# Reading an antibody interface with a KorA-like protein

The starting design is an antibody Fv modelled against a KorA-like protein from Pseudomonadota.

Target: MTKRDFEAAVKRLQISERGIDMARRVLVGGEAQSLVATDYGVTLGAVTHQVSRVWRTYVDALEVPPDHERVSAVLPKDKAEIVRTWERDSRRNR

Starting design: VH: QVQLVQSGAEVKKPGASVKVSCKASGYTLTSRNLHWVRQAPGQGLEWMGWIDLEDGDTNYTQMFQGRVTMTRDTSISTAYMEVSRLRSDDTAVYYCARGPGDDDDGDTRDVWGKGTTVTVSS VL: QSALTQPPSASGSPGQSVTISCTGTSSDGGRYNEVSWYQQHPGKAPKLMIYEDSKRPSGVPDRFSGSKSGNTASLTVSGLQAEDEADYYCSSIDSKGKGVFGGGTKLTVL

Co-folded model of the target and the binder:
């Protein structure tokens, strides 16, 4: 996970500074969760919990914005081009 | 034990400013942001903004942008919220609050001040 | 406008269960934002009853439970007692990090 994507995810969470630091070390820094738990004097479950909260928020934003929906269809070529145009326009308005 | 102790009630005239203080007492407030919330008589809760007590960064609701200033003095563990150009519809109880910190011991709870009544009348 | 919609009132008799809904209407409301629930008795500060959709803080009885499905969060109060008569607010954080409260629900114990 990039630093940019991490920061965008944590803005959508009510999370403590320690929870953010633990999740950053794992998700951005690639550190083992057990090492992070030891360093902060918390359970492994406490680290896993914060990591999961941030990861879930990040994954949910990746592909489908809240007011959007992914669809799949087989269409005539002229209709398929219209749908591709709609998709491009939706991306520009993000 | 963690408490947020707020300053006393204020009576102001329209056009004036009010500055409410919120002092933390007790050993650990582990959540990052202090929130300010107001409640007009007979009305619901209204989020005003937060201040990050570590770096002083702020985020205000659009309705208060340009009229509210949130600050803190880390040396005395005190946050302040100031509303300028008061109107009669700013009459409310103003709360400071911190959300729960990490729940590493299962002893997780929020902390609210008792509220500061601000009355704006001519 | 509020991004979280609650019914203005709810009621139940002692010992019954009541469920209060909280529905997000914005792109950020309700679906992936963690929802909190606050109880407020007249003249007192709010008290956190549920956080992270379904967790109870220390000291909150287990007859208070929370859930969330899609854009709708729910607070269920089982085994209603007279002291549960209060206003209840849901709360969340939008994509810009700004807080939001629902309009509140007055719970009456009949």
């Amino acid at each position: 996970m990039t630093k940019r994507d991490f920061e965008a995810a944590v803005k959508r969470l009510q999370i403590s500074e320690r929870g953010i630091d633990m999740a950053r070390r794992v998700l951005v820094g690639g550190e083992a969760q057990s090492l992070v738990a030891t360093d902060y004097g918390v359970t492994l479950g406490a680290v896993t919990h914060q990591v999961s909260r941030v990861w879930r928020t990040y994954v949910d934003a990746l592909e489908v914005p809240p007011d959007h929906e992914r669809v799949s269809a087989v269409l005539p070529k002229d209709k398929a081009e219209i749908v591709r145009t709609w998709e491009r326009d939706s991306r520009r308005n993000r | 034990q963690v408490q947020l102790v707020q300053s006393g009630a204020e009576v102001k005239k329209p056009g004036a400013s009010v500055k409410v203080s919120c002092k933390a007492s007790g050993y650990t407030l582990t959540s990052r942001n202090l929130h300010w919330v107001r409640q007009a008589p007979g009305q619901g809760l209204e989020w005003m903004g937060w201040i990050d007590l570590e770096d002083g960064d702020t985020n205000y609701t659009q309705m208060f942008q340009g009229r509210v200033t949130m600050t803190r003095d880390t040396s005395i563990s005190t946050a302040y919220m100031e509303v300028s150009r008061l109107r009669s519809d700013d009459t409310a109880v103003y709360y400071c609050a911190r959300g729960p910190g990490d729940d590493d011991d299962g002893d997780t709870r929020d902390v609210w001040g008792k509220g500061t009544t601000v009355t704006v009348s001519s | 406008q509020s991004a979280l919609t609650q019914p203005p009132s709810a009621s139940g008799s002692p010992g019954q269960s009541v469920t209060i809904s909280c529905t997000g209407t914005s792109s950020d409301g309700g679906r992936y934002n963690e929802v909190s629930w606050y109880q407020q008795h007249p003249g007192k500060a709010p008290k956190l009853m549920i956080y992270e959709d379904s967790k109870r803080p220390s000291g909150v009885p287990d007859r208070f439970s929370g859930s969330k499905s899609g854009n709708t969060a729910s607070l269920t109060v089982s085994g209603l007692q007279a002291e549960d008569e209060a206003d209840y607010y849901c709360s969340s954080i939008d994509s810009k990090g700004k807080g939001v409260f629902g309009g509140g629900t007055k719970l009456t114990v009949l």

Numbering runs sequentially along each chain. Heavy-chain Arg32 rests against target Glu17 and Ile20, while heavy-chain Asp102 hydrogen-bonds to target Ser16 and forms a salt bridge with target Arg18. Light-chain Glu34 pairs with target Arg53 and Arg56. Light-chain Glu52 also pairs with target Arg53 and, like light-chain Lys55, hydrogen-bonds to target His49.

All structures and outcomes here are computed predictions, with no measurements behind them.

## Heavy-chain serine in place of Asp110; light-chain methionine in place of Ile93, serine in place of Asp94

Q: Heavy-chain Asp110 has no steady partner, and both light-chain residues graze target Arg12. True or false: these swaps change predicted binding very little.

A: False; predicted binding improves, and this candidate becomes the running best. Light-chain Met93 settles against target Arg12, perhaps helped by its flexibility, though no swap is tested alone. Heavy-chain Asp102 trades target Arg18 for Gln50.

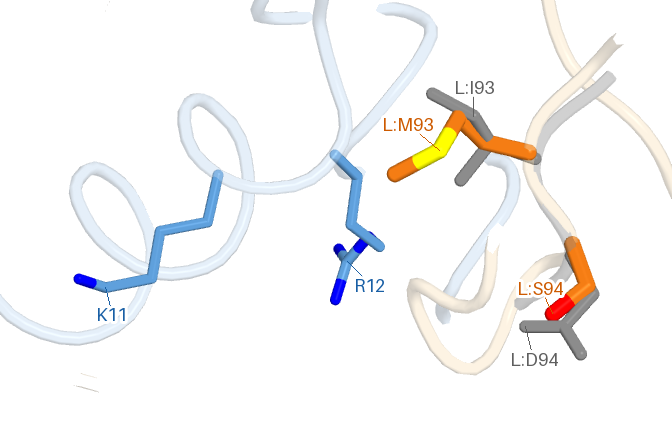
Light-chain Met93 and Ser94 (orange) replace isoleucine and aspartate (gray) near target Lys11 and Arg12 (blue). Throughout, dashed lines are the polar contacts of just the one model drawn; only those that persist from model to model count as bonds in the text.

## Heavy-chain glutamine in place of Asp57, leucine in place of Asp102, glutamate in place of Asp103

Q: Heavy-chain Asp57 pairs with target Lys11, heavy-chain Asp102 hydrogen-bonds to target Ser16 and Gln50, and heavy-chain Asp103 lacks a steady partner. With these swaps, does the binder hold on any differently?

A: Yes, it is predicted to hold less well. The glutamine still hydrogen-bonds to target Lys11, but the leucine only brushes target Ser16 and Arg18. Giving up polar interactions without gaining packing may be the cost.

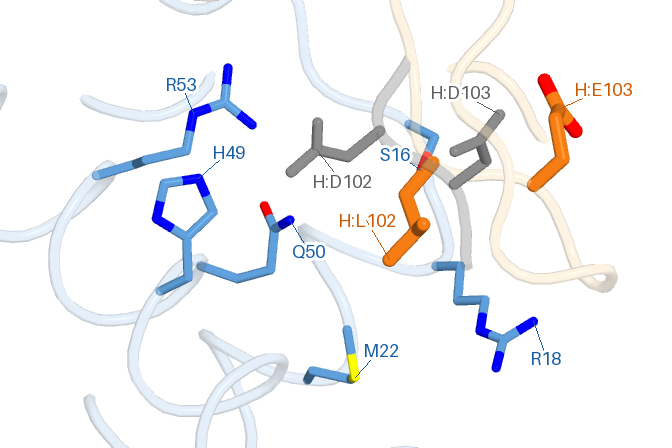
Heavy-chain swaps to Leu102 and Glu103 appear with target Ser16, Arg18 and Gln50.

## Heavy-chain histidine in place of Asp52; light-chain tyrosine in place of Asn33, aspartate in place of Glu34

Q: Heavy-chain Asp52 pairs with target Lys11, light-chain Asn33 bonds to target Arg12's backbone, and light-chain Glu34 pairs with target Arg53. Does this candidate lose or gain affinity?

A: It loses a great deal of predicted affinity. The pose shifts, the tyrosine reaches target Leu13, Arg56 and Asp60, and the aspartate keeps target Arg53. The histidine merely leans on target Lys11. The bulky rings may force a poorer fit.

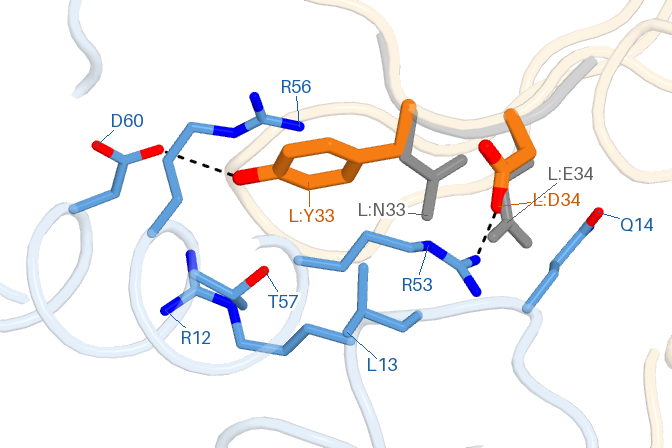
Light-chain swaps to Tyr33 and Asp34 appear with target Leu13, Arg53, Arg56 and Asp60.

## Heavy-chain threonine in place of Asp52; light-chain aspartate in place of Glu52, asparagine in place of Lys55

Q: Heavy-chain Asp52 pairs with target Lys11. Both light-chain residues hydrogen-bond to target His49, and the glutamate pairs with target Arg53. How does predicted affinity change?

A: It falls sharply, and the binder cannot be placed reliably. Possibly the shorter light-chain side chains fail to reach their partners.

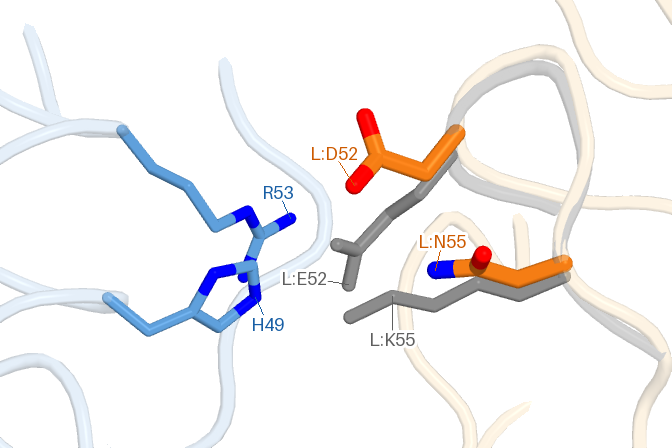
Light-chain swaps to Asp52 and Asn55 are overlaid on the earlier pose beside target His49 and Arg53.

## Heavy-chain tryptophan in place of Ser31, tyrosine in place of Asn33; light-chain glutamate in place of Lys96

Q: Heavy-chain Ser31 touches target Gln14, heavy-chain Asn33 bonds to target Lys11's backbone, and light-chain Lys96 grazes target Arg12. Predict the effect on complex formation.

A: It is predicted to be about the same. In a shifted pose, the tyrosine lies against target Lys11 and the tryptophan skims target Glu17. New packing may offset the salt bridges that heavy-chain Asp52 and Asp55 lose with target Lys11. The swaps are not kept.

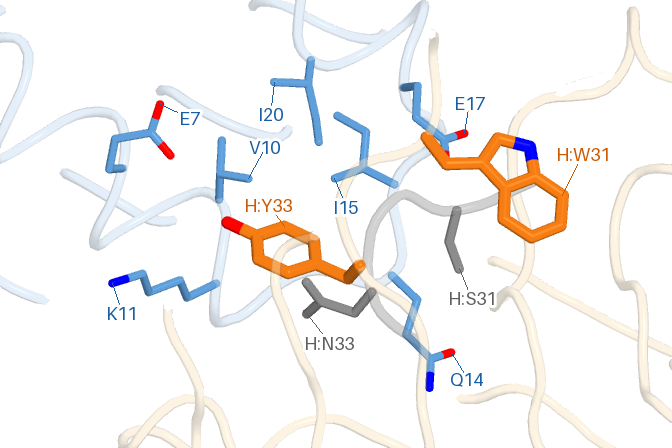
Heavy-chain swaps to Trp31 and Tyr33 appear with target Lys11, Gln14 and Glu17.

## Heavy-chain valine in place of Gly101

Q: This glycine only brushes target Ser16. True or false: compared with the running best, the swap changes predicted binding very little.

A: False; predicted binding improves, and valine is carried forward. It nestles against target loop residues Gln14, Ile15 and Ser16. This compact, branched side chain probably fills empty space, outweighing the hydrogen bonds that heavy-chain Asp102 loses.

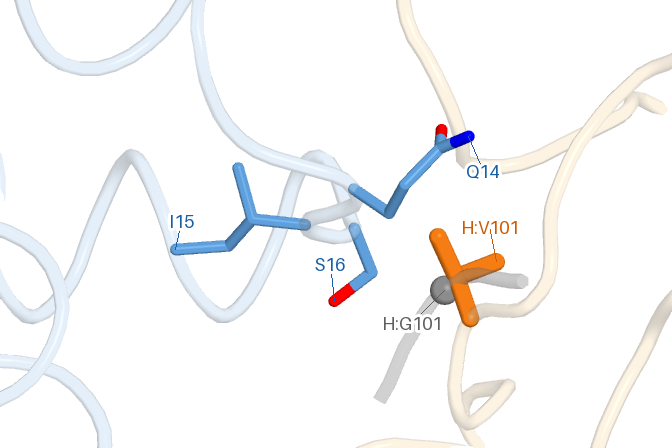
Valine in place of heavy-chain Gly101 appears with target Gln14, Ile15 and Ser16.

## Heavy-chain tyrosine in place of Gly99; light-chain histidine in place of Arg31, leucine in place of Glu52

Q: Heavy-chain Gly99's backbone bonds to target Gln14, light-chain Arg31 pairs with target Asp60, and light-chain Glu52 engages target His49 and Arg53. Does this candidate hold on any differently?

A: Yes, its predicted hold is far weaker. Those bonds disappear, although the tyrosine touches target Gln14 and heavy-chain Asp102 picks up target His49 and Arg53. Nonpolar leucine likely suits that polar patch poorly, but the other swaps may share the blame.

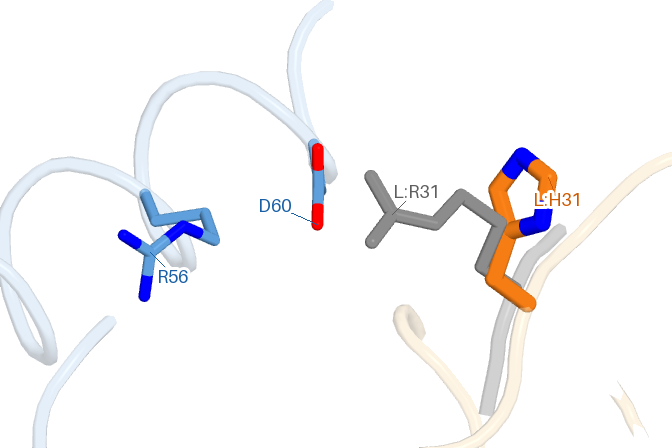
Histidine in place of light-chain Arg31 appears with target Arg56 and Asp60.

## Heavy-chain phenylalanine in place of Leu29, glycine in place of Val101; light-chain leucine in place of Met93

Q: Heavy-chain Leu29 has no steady partner, heavy-chain Val101 covers target Gln14 through Ser16, and light-chain Met93 touches target Arg12. Is affinity lost or gained?

A: Predicted affinity is lost. The pose shifts, and the new leucine spans target Arg12 through Gln14, but glycine makes no lasting contact. Removing valine's packing is the likeliest cause.

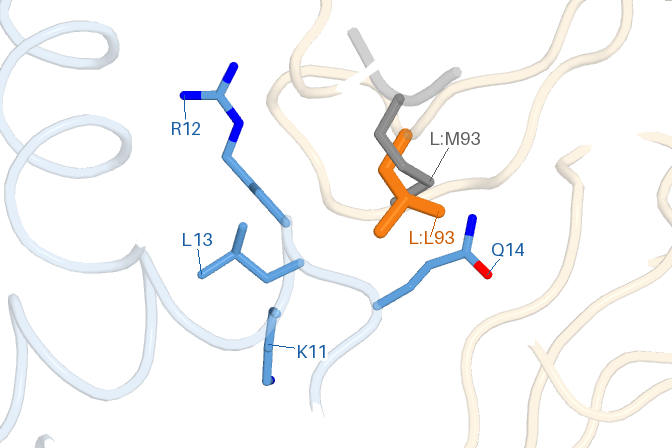
Leucine in place of light-chain Met93 appears with target Arg12, Leu13 and Gln14.

## Heavy-chain phenylalanine in place of Gly99, threonine in place of Asp104; light-chain phenylalanine in place of Met93

Q: Heavy-chain Gly99 bonds to target Gln14, heavy-chain Asp104 pairs with target Arg18, and light-chain Met93 touches target Arg12. Describe the change in predicted affinity.

A: Predicted affinity falls. Both rings sit by target Gln14, and threonine's backbone bonds to target Arg18. Losing the glycine's hydrogen bond and the aspartate's salt bridge may explain the decline.

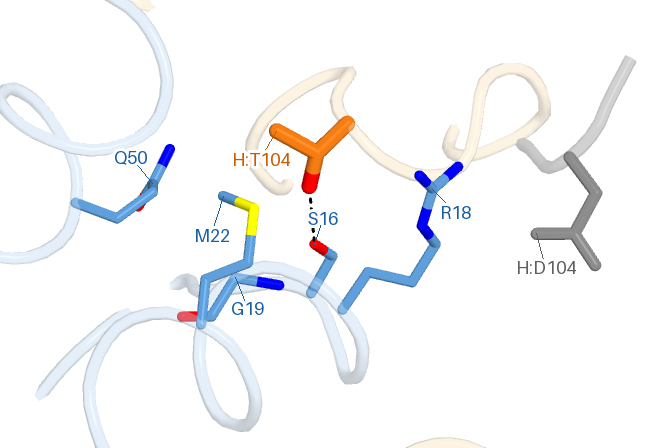
Threonine in place of heavy-chain Asp104 appears with target Ser16 and Arg18.

## Heavy-chain tyrosine in place of Arg32, methionine in place of Val101, threonine in place of Asp104

Q: Heavy-chain Arg32 and Asp104 pair with target Glu7 and Arg18, respectively, while heavy-chain Val101 covers the target's Gln14 loop. Predict the effect on complex formation.

A: It is predicted to be strongly disfavoured. No dependable pose emerges, so contacts cannot explain the result.

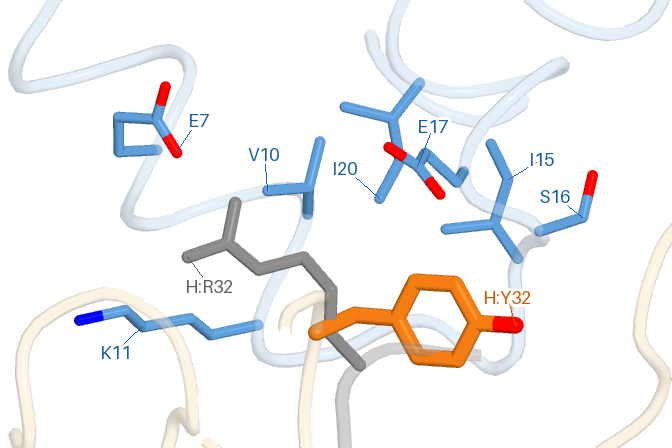
Tyrosine in place of heavy-chain Arg32 appears with target Glu7, Glu17 and Ile20.

## Heavy-chain alanine in place of Val101, tyrosine in place of Asp104; light-chain aspartate in place of Gly97

Q: Heavy-chain Val101 covers target Gln14 through Ser16, heavy-chain Asp104 pairs with target Arg18, and light-chain Gly97 skims target Arg12. True or false: predicted binding changes very little.

A: False; predicted binding deteriorates. The tyrosine reaches target Arg18, Met22 and Val42, and the new aspartate pairs with target Arg12, Arg91 and Arg92. Alanine misses target Gln14, which may matter, but these otherwise richer contacts do not readily explain the decline.

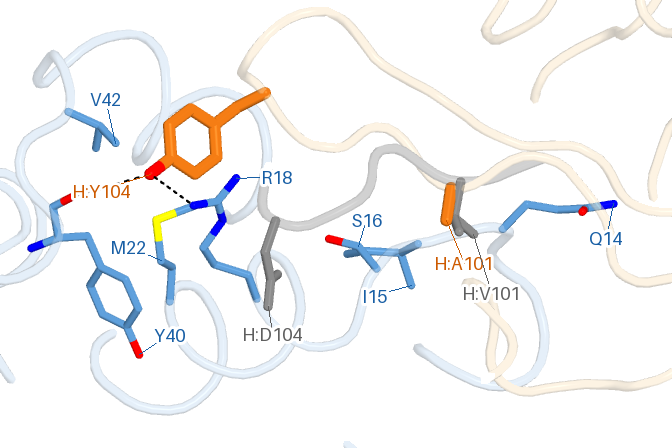
Heavy-chain swaps to Ala101 and Tyr104 appear with target Ile15, Arg18, Met22 and Val42.

## Heavy-chain isoleucine in place of Val101, glycine in place of Asp104; light-chain threonine in place of Asn33

Q: Heavy-chain Val101 and Asp104 engage the target's Gln14 loop and Arg18, while light-chain Asn33 grazes target Arg12, Leu13 and Thr57. Do these swaps alter the binder's hold?

A: Yes, the predicted hold loosens. Threonine meets target Arg12, but isoleucine rests only on target Ser16, and glycine cannot form a salt bridge. Reduced loop coverage and lost charge pairing could both contribute.

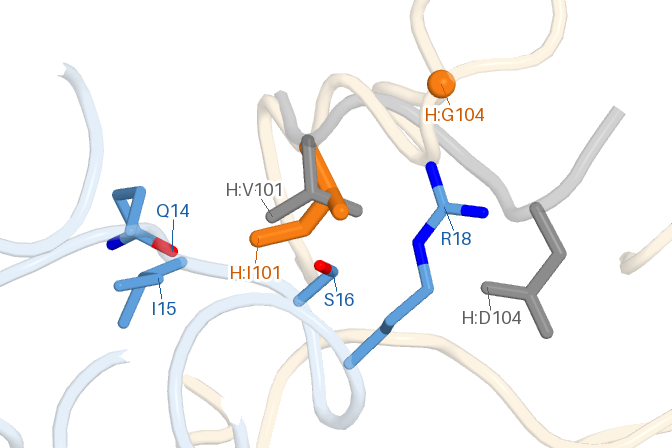
Heavy-chain swaps to Ile101 and Gly104 appear with target Gln14, Ser16 and Arg18.

## Heavy-chain phenylalanine in place of Leu29, lysine in place of Glu54, glutamate in place of Arg109

Q: Heavy-chain Glu54 sits near target Glu17; the other two lack steady partners. Does this candidate lose or gain affinity?

A: It gains predicted affinity and becomes the running best. The lysine forms a salt bridge with target Glu17, while the other new residues remain unengaged. Turning repulsion into attraction is the likely reason, although that swap is not isolated.

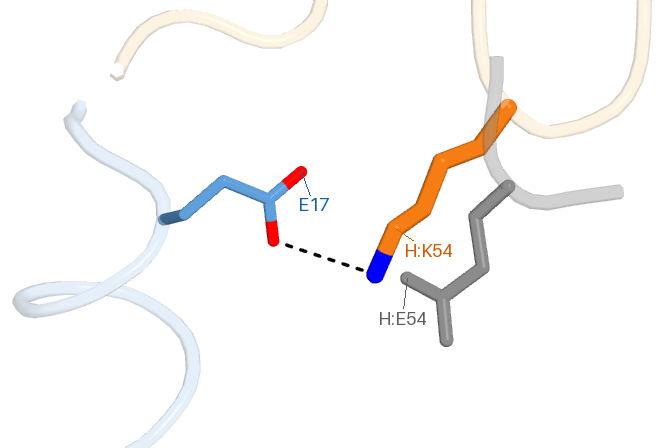
Lysine in place of heavy-chain Glu54 appears with target Glu17.

## Heavy-chain glycine in place of Val101, lysine in place of Glu109; light-chain aspartate in place of Ser94

Q: Of these, only heavy-chain Val101 has steady contacts, with target Gln14 through Ser16. How does predicted affinity change?

A: It falls steeply. The pose shifts, and the aspartate's backbone bonds to target Arg12, but glycine lets go of the loop. The missing valine again seems a likely contributor.

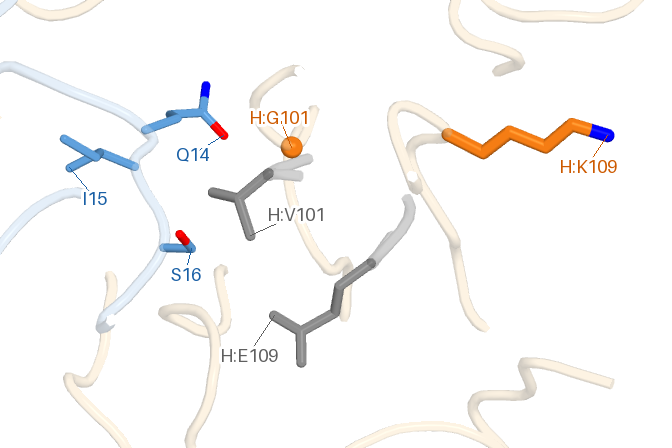
Heavy-chain swaps to Gly101 and Lys109 appear with target Gln14, Ile15 and Ser16.

## Heavy-chain lysine in place of Asn33, proline in place of Leu53, lysine in place of Asp107

Q: Heavy-chain Asn33 bonds to target Lys11's backbone; the others make no lasting contact. Predict the effect on complex formation.

A: It is predicted to be essentially unaffected, so the running best stands. None of the new residues steadily engages the target. The pose shifts, and a hydrogen bond from heavy-chain His35 to target Gln14 may help balance the lost bonds.

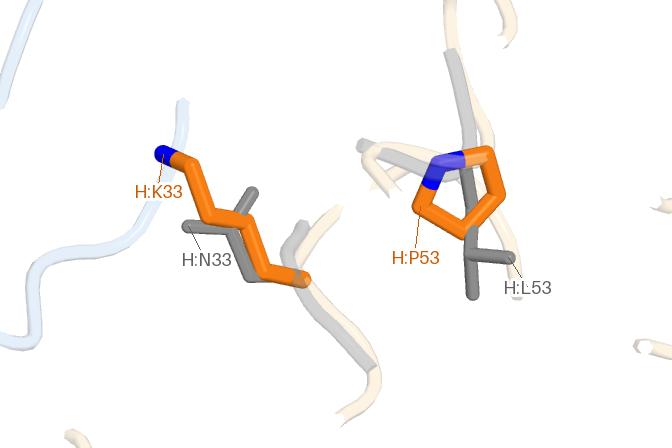
Heavy-chain swaps to Lys33 and Pro53 appear with no target residue near enough to draw.

## Heavy-chain serine in place of Arg32, arginine in place of Asp52, serine in place of Asp55

Q: Heavy-chain Arg32 pairs with target Glu7 but lies near positively charged target Lys11 and Arg24. Both aspartates pair with target Lys11. True or false: predicted binding changes very little.

A: False; predicted binding improves, and the swaps are kept. The pose shifts, giving up the salt bridges to target Lys11, and heavy-chain Arg52 pairs with target Glu17 despite nearby target Arg24. Small heavy-chain Ser32 may ease repulsion and permit this arrangement, though the swaps' effects cannot be separated.

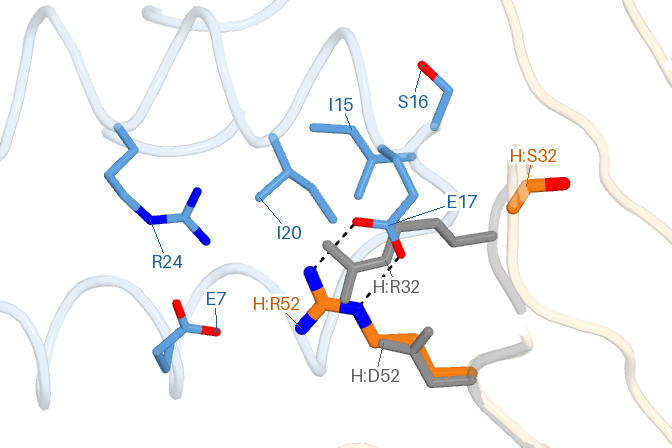
Heavy-chain swaps to Ser32 and Arg52 appear with target Glu7, Glu17 and Arg24.

## Heavy-chain aspartate in place of Ser31, alanine in place of Ser110; light-chain valine in place of Gly29

Q: Heavy-chain Ser31 bonds backbone to backbone with target Glu17, heavy-chain Ser110 lacks a steady partner, and light-chain Gly29 skims target Glu69 through Val71. Does this candidate hold on any differently?

A: Yes, its predicted hold is much weaker. The aspartate keeps the backbone bond but may repel target Glu17. Valine makes no steady contact and may distort its own loop, since light-chain Arg31 and Asn33 lose their bonds to target Asp60 and Arg12.

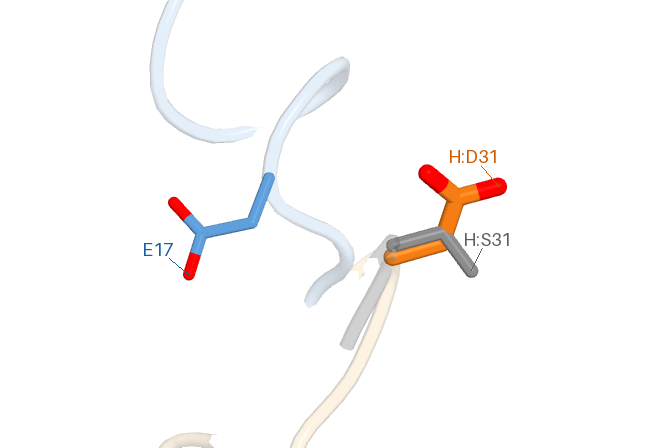
Aspartate in place of heavy-chain Ser31 appears with target Glu17.

## What this target wants from a binder

The overall best carries heavy-chain Phe29, Ser32, Arg52, Lys54, Ser55, Val101, Glu109 and Ser110, with light-chain Met93 and Ser94. It is predicted to bind far better than the starting design, with a confidently modelled interface.

Final design: VH: QVQLVQSGAEVKKPGASVKVSCKASGYTFTSSNLHWVRQAPGQGLEWMGWIRLKSGDTNYTQMFQGRVTMTRDTSISTAYMEVSRLRSDDTAVYYCARGPVDDDDGDTESVWGKGTTVTVSS VL: QSALTQPPSASGSPGQSVTISCTGTSSDGGRYNEVSWYQQHPGKAPKLMIYEDSKRPSGVPDRFSGSKSGNTASLTVSGLQAEDEADYYCSSMSSKGKGVFGGGTKLTVL

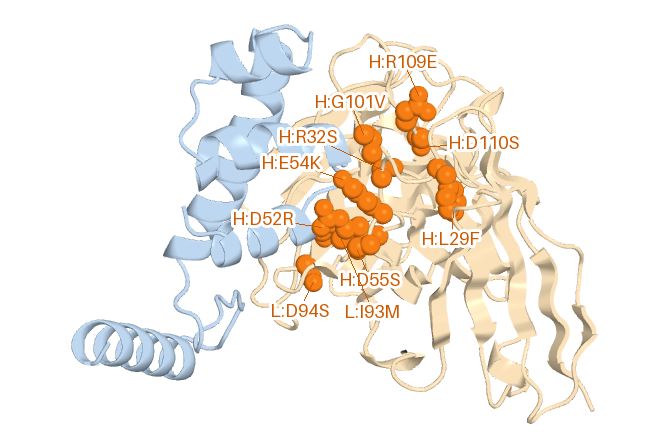
The final complex shows the target in pale blue, the binder in pale orange and the changed side chains as orange spheres.

The predictions favour compact packing along the target loop from Arg12 to Ser16. Valine at heavy-chain 101 has the clearest support, as the only swap tested alone. Heavy-chain Gly99 and His35 hydrogen-bond to target Gln14, and light-chain Met93 lies against target Arg12.

They also favour matched charges: basic heavy-chain residues 52 and 54 near target Glu17, alongside a small residue at heavy-chain 32; light-chain glutamates 34 and 52 facing the target's His49, Arg53 and Arg56 patch; and light-chain Arg31 facing target Asp60 and Glu63.

The grouped swaps suggest avoiding rings at heavy-chain 99, replacements for heavy-chain Val101, acids near target Glu17, and shorter or nonpolar substitutes for those light-chain glutamates. Extra contacts alone do not ensure better predicted binding.